Student: The target is the bacterial addiction module toxin RelE: MSYRIIPADNFSRELKRLTKKYPSLKEEIKEISNILLNKPKTGTPIGHGCYKVRLSTPDKPGGKSKGFRLITYIVSKKEIIFLLSIYDKSEVSTLKDWEIKLIIKELDNIIV

The starting nanobody, numbered sequentially along its chain, is: EVQLVESGGGVVQPGRSLRLSCAASGFTLDDYIMHWVRQAPGKGLEWIGNIINVGVPYYNPSLKSLVTISRDDSTNTLYLQMNSLRAEDTAIYYCARQRHYSGLSYYLNNLGYWGKGTLVTVSS

Predicted structure:
Amino acid sequence: MSYRIIPADNFSRELKRLTKKYPSLKEEIKEISNILLNKPKTGTPIGHGCYKVRLSTPDKPGGKSKGFRLITYIVSKKEIIFLLSIYDKSEVSTLKDWEIKLIIKELDNIIV
Amino acid sequence: EVQLVESGGGVVQPGRSLRLSCAASGFTLDDYIMHWVRQAPGKGLEWIGNIINVGVPYYNPSLKSLVTISRDDSTNTLYLQMNSLRAEDTAIYYCARQRHYSGLSYYLNNLGYWGKGTLVTVSS
Repeated sequence: MSYRIIPADNFSRELKRLTKKYPSLKEEIKEISNILLNKPKTGTPIGHGCYKVRLSTPDKPGGKSKGFRLITYIVSKKEIIFLLSIYDKSEVSTLKDWEIKLIIKELDNIIV
Repeated sequence: EVQLVESGGGVVQPGRSLRLSCAASGFTLDDYIMHWVRQAPGKGLEWIGNIINVGVPYYNPSLKSLVTISRDDSTNTLYLQMNSLRAEDTAIYYCARQRHYSGLSYYLNNLGYWGKGTLVTVSS
């Protein structure tokens, strides 16, 4: 009777790319996953049931404000935390926000 | 040609441990999210967990304390370790590969390639 984490394909591909550049990010993802299982609504709400979580790693200087962003989607009725996307803040463009909105639009197919 | 071949099933006594293998060919395991799923006799499919491209596993919370998913990239083999087996763990165990770009629809019909399964029978 607890939340399950479901990583999206996009999240998994982006994480693989980023961990080649920043190897300690893998451990940071393990840590935030444990935090999310205990506090699913961690981070800043960004609408549509989604949250933005700031992450950093020793391999990338600049702290959390210039580090990474993890986008989550919480479906409380099903006790599901989706990991939608992860990105490097220094690489972000306006297209990332638009891409997140497209991903959210496809979420209707998850309701059983 | 993509193939997934499960092995390691058989008859085991309650309380014992068992490790299942899933040998993959035609692709590399670190390019896909890989899953373990089981089906008990007369029951529906039950998702056990997955492992993402970088090797981090995620589990069905009802099974988390009983199972461990791991991967050996040098042999392109996926593993399911099961501990403290019970009669209700009797099932056909499948490994499956998730389609790329399937959105967030994580239900089992989005798993594009499945192994044939390996039967585990927990019986004294």

Tutor: The structures and binding effects here, however plausible, are computed rather than measured.

Student: In the first trial, what would you expect p.Asn53Thr with p.His100Gly to do to binding strength?

Tutor: Probably weaken it. In CDR2, Thr53 still hydrogen-bonds to the target's Ser12 but lacks Asn53's packing against it. In CDR3, Gly100 gives up most of histidine's contact with target Asp9. Either loss could matter, despite new contacts from binder Ile33 and Gln98.

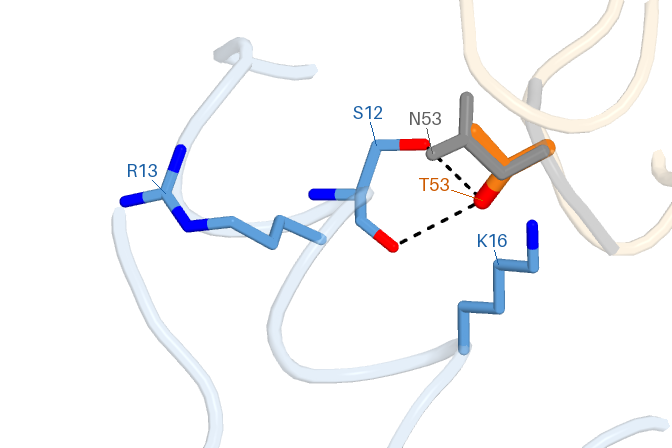
The p.Asn53Thr site, with the old side chain gray, the new one orange, and target Ser12, Arg13 and Lys16 blue. Dashes in these pictures mark polar contacts in a single prediction; the text counts only contacts that most of the models share.

Student: What consequence does p.Ile52Tyr with p.Ser105Gln have?

Tutor: Predicted binding becomes much weaker. The binder's Ile52 rests against target Pro7 and Ser12, while its Ser105 only grazes target Ile110. The variant has no reliable placement, so crowding by the larger tyrosine is only a guess.

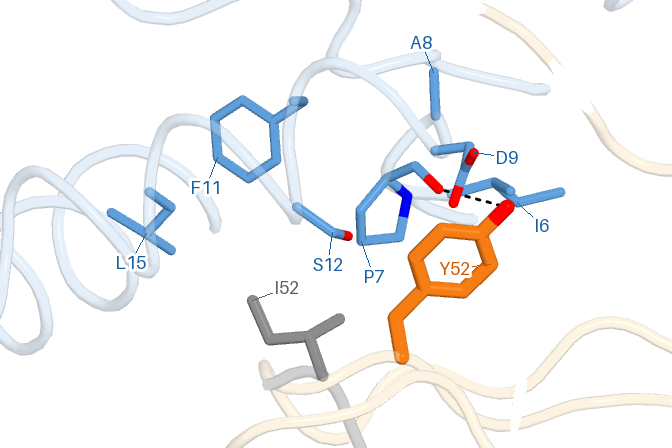
The p.Ile52Tyr site, with target Pro7, Phe11 and Ser12.

Student: Do p.Val54Phe and p.Tyr101Trp make the binder stickier?

Tutor: No, far less sticky in the prediction. Binder Val54 sits against target Leu15 and Lys16, and binder Tyr101 against target Arg13. Both replacements add bulk that may not fit, but without a dependable complex neither can be singled out.

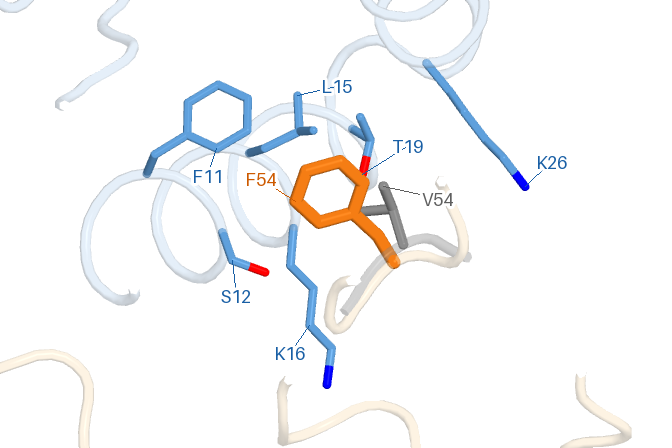
The p.Val54Phe variant laid onto the earlier pose, near target Leu15, Lys16 and Lys26.

Student: What do p.Asn53Gln and p.Leu104Tyr do to affinity?

Tutor: They raise predicted affinity, and both enter the working design. Gln53 keeps a hydrogen bond to target Ser12 and the packing on Ser12 and Lys16. In CDR3, Tyr104 retains target Ala8 and Leu84, exchanging Phe82, Leu107 and Ile110 for Asn10 and Ile103. Its ring may suit this largely nonpolar patch, though either replacement could supply the gain.

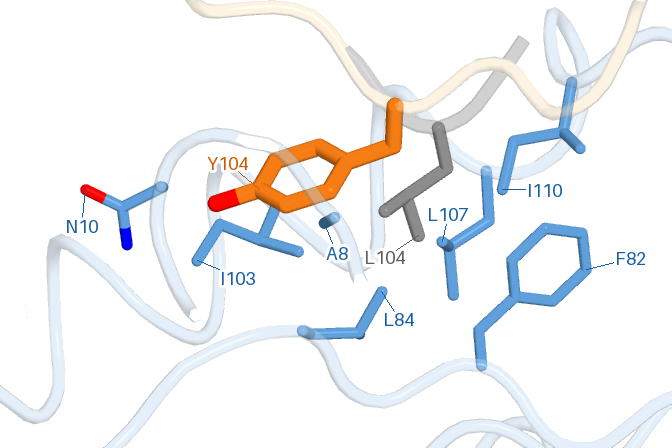
The p.Leu104Tyr site, with target Ala8, Asn10, Leu84 and Ile103.

Student: Would the binder bind better or worse after p.Asp31Ser?

Tutor: Worse, by prediction. Asp31 in CDR1 forms a salt bridge with target Lys16, which the short, neutral serine hardly reaches. That charge pairing appears useful.

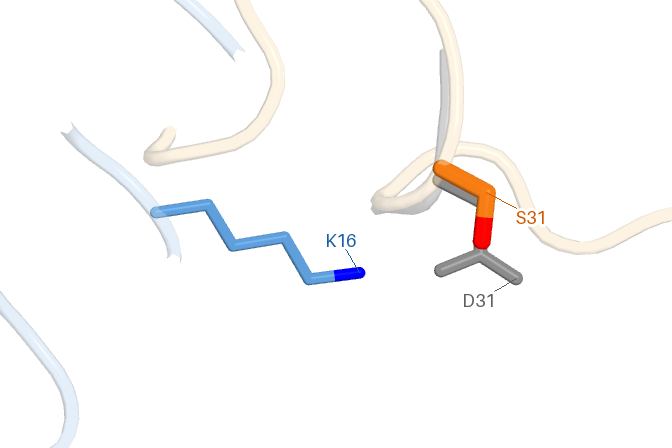
The p.Asp31Ser site, with target Lys16.

Student: Were the binder to carry p.Gln53Tyr and p.Val54Ala, how would it fare?

Tutor: Likely worse than the working design. Tyr53 moves its hydrogen bond from target Ser12 to Asp9 and spreads across more of that helix. Ala54 keeps target Leu15 but loses Lys16, Thr19 and a backbone hydrogen bond to Lys26. Those losses may outweigh the tyrosine's reach, or the tyrosine may itself be unhelpful.

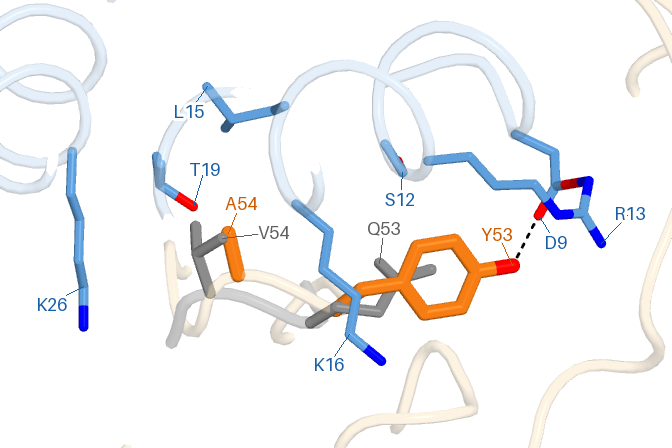
The p.Gln53Tyr and p.Val54Ala sites, with target Asp9, Ser12, Leu15 and Lys16.

Student: What would you expect from p.Tyr107Pro?

Tutor: Binding is expected to strengthen, and the working design takes it on. In CDR3, Tyr107 touches Ile111 near the target's end, whereas Pro107 lies against Ile6 in a target strand. Proline's compact nonpolar ring may fit well there, and its restricted backbone may steady the loop.

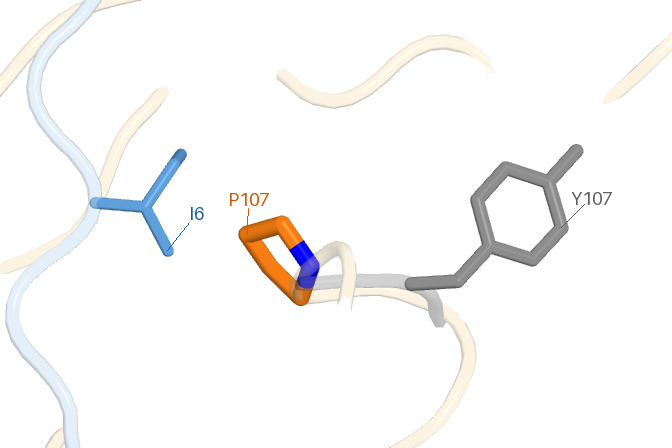
The p.Tyr107Pro site by target Ile6, with the old binder laid onto the new pose.

Student: What consequence does p.Asp30Trp have?

Tutor: Modelled binding becomes much weaker. Asp30 in CDR1 makes a backbone hydrogen bond with target Lys16. Trp30 instead meets target Lys26, with the nanobody docked differently, suggesting that the original arrangement accommodates the large ring poorly.

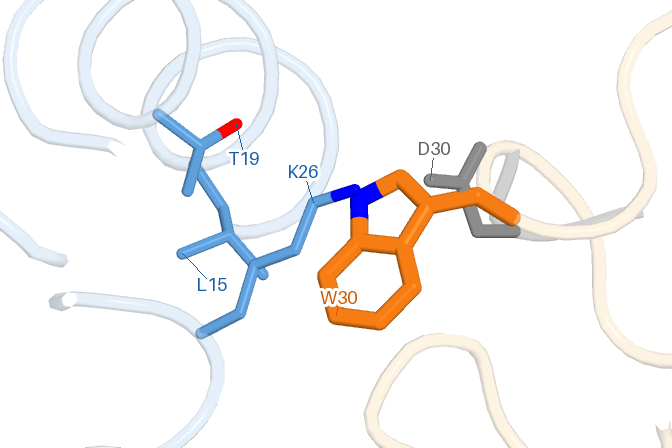
The p.Asp30Trp site by target Leu15, Thr19 and Lys26, with the old binder laid onto the new pose.

Student: Is the binder stickier with p.Ile52Phe and p.Tyr101Asp?

Tutor: No, it is predicted to be far less sticky, and no trustworthy complex emerges. A ring at binder position 52 might crowd target Pro7 and Ser12. Binder Tyr101 has a backbone hydrogen bond to target Asp9, so aspartate there might also bring like charges together.

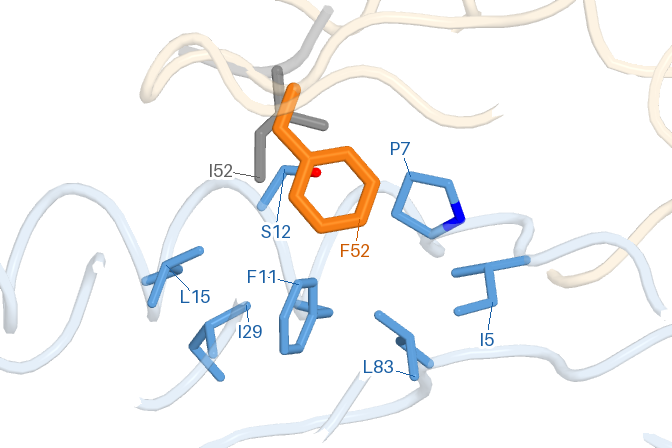
The p.Ile52Phe site, with target Pro7, Phe11 and Ser12.

Student: What does p.Tyr58Leu do to affinity?

Tutor: It sharply reduces computed affinity, leaving the binder's placement uncertain. Tyr58 in CDR2 lies against target Ile5, Pro7 and Ser33, and hydrogen-bonds to that serine. Leucine is hydrophobic but lacks the flat ring and hydroxyl, which probably both help.

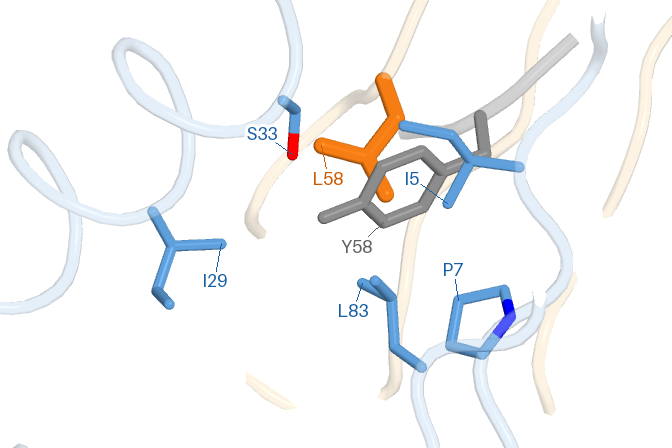
The p.Tyr58Leu site, with target Ile5, Pro7 and Ser33.

Student: Is binding better or worse after p.Tyr58Asp with p.Arg99Asn?

Tutor: Worse, according to the prediction. The binder sits differently, and Asp58 trades the tyrosine's contacts for a salt bridge with target Arg4. In CDR3, Arg99 only brushes target Asp9, and Asn99 has no lasting contact.

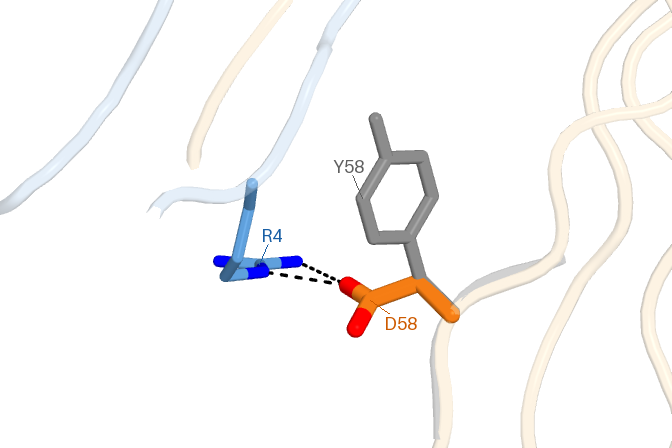
The p.Tyr58Asp site by target Arg4, with the old binder laid onto the new pose.

Student: How would a binder carrying p.Asn50Phe and p.Tyr58Trp fare?

Tutor: Likely far worse than the working design, with no convincing docking. Tryptophan is aromatic but may not reproduce the bond to target Ser33. Binder Asn50 just reaches target Pro7, so two enlarged side chains could crowd that spot.

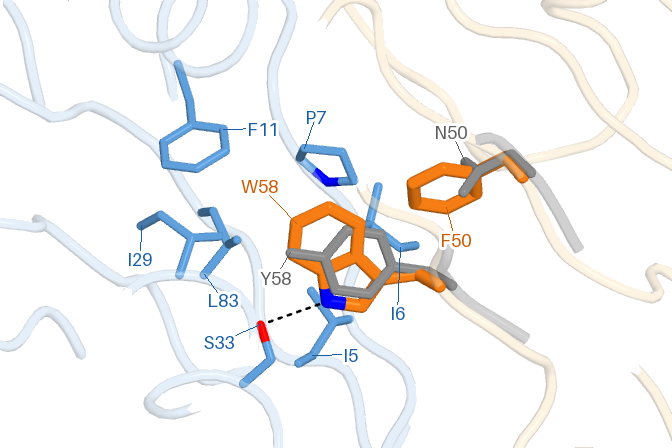
The p.Tyr58Trp and p.Asn50Phe sites, with target Ile5, Pro7 and Ser33.

Student: What should p.Gly55Phe with p.Tyr101Asn do to binding strength?

Tutor: It is expected to fall greatly, and the complex cannot be placed reliably. Gly55 in CDR2 lightly touches target Lys26, and phenylalanine could crowd or strain that loop. Asn101 also removes the ring beside target Arg13, so this trial alone cannot separate them.

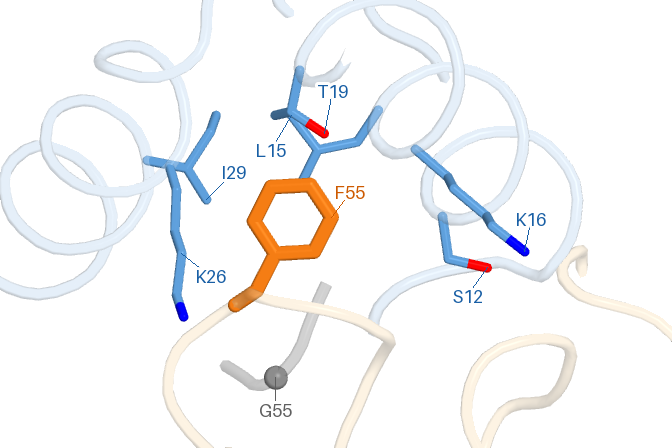
The p.Gly55Phe variant laid onto the earlier pose, near target Leu15, Lys26 and Ile29.

Student: What follows from p.Arg99Asp with p.Tyr104Arg?

Tutor: Predicted binding becomes weaker. Arg104 leaves target Ala8, Leu84 and Ile103 and merely skims Glu106 and Asn109, plausibly because a charge suits that nonpolar patch poorly. Binder Asp99 holds no stable contact but may contribute, and binder Tyr101 loses its backbone bond to target Asp9.

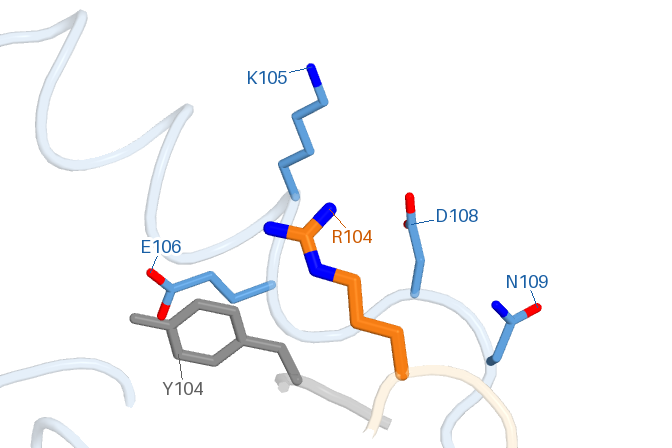
The p.Tyr104Arg site by target Glu106 and Asn109, with the old binder laid onto the new pose.

Student: Does p.Tyr58Asp alone make the binder stickier?

Tutor: No, much less sticky as modelled. Asp58 again pairs with target Arg4, and the binder shifts: its Asp30 and Asp31 move from target Lys16 to Lys26, and its Ile33 leaves target Ser12. New salt bridges apparently cannot replace the tyrosine's fit. The contacts don't explain why the drop is milder alongside p.Arg99Asn.

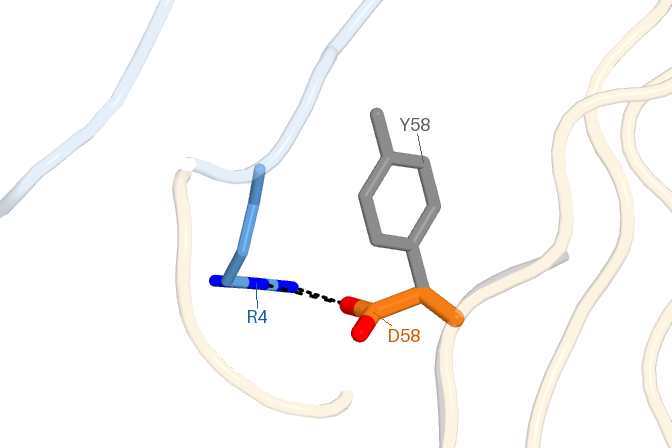
The p.Tyr58Asp site near target Arg4, with the old binder superposed on the new pose.

Student: What does p.Tyr101Asn alone do to affinity?

Tutor: It leaves predicted affinity about the same, and the working design keeps Tyr101. Asn101 loses the packing on target Arg13 but preserves the backbone bond to Asp9, so the ring seems dispensable. That points to p.Gly55Phe as the likely problem in the earlier pair.

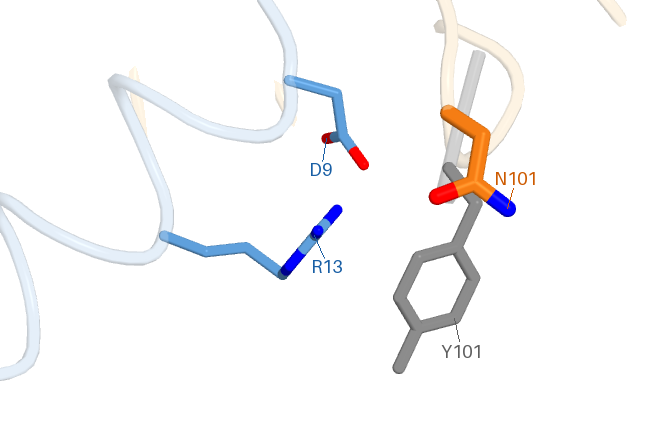
The p.Tyr101Asn site, with target Asp9 and Arg13.

Student: Which design is best overall?

Tutor: The predictions favor the one carrying p.Asn53Gln, p.Leu104Tyr and p.Tyr107Pro: EVQLVESGGGVVQPGRSLRLSCAASGFTLDDYIMHWVRQAPGKGLEWIGNIIQVGVPYYNPSLKSLVTISRDDSTNTLYLQMNSLRAEDTAIYYCARQRHYSGYSYPLNNLGYWGKGTLVTVSS

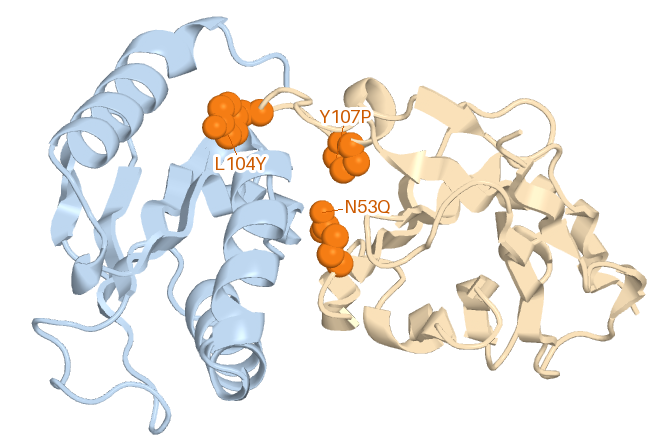
The whole final complex, with the target pale blue, the binder pale orange and side chains that differ from the start as orange spheres.

Student: What does this target want from a binder?

Tutor: In CDR2, the predictions favor Tyr58 against target Ile5, Pro7 and Ser33, medium-sized aliphatic residues at 52 and 54, and a polar Gln53 bonding to target Ser12. In CDR1, they favor an acidic residue at 31 facing target Lys16. In CDR3, they favor Tyr104 on the nonpolar patch, though its benefit is seen only together with Gln53, and Pro107 against target Ile6. At binder position 101, the backbone bond seems more important than the ring.

They argue against replacing the binder's Tyr58 or removing the charge at 31, and against tryptophan at 30. Less directly, from paired replacements, they discourage large rings at 50, 52, 54 and 55, and arginine at 104.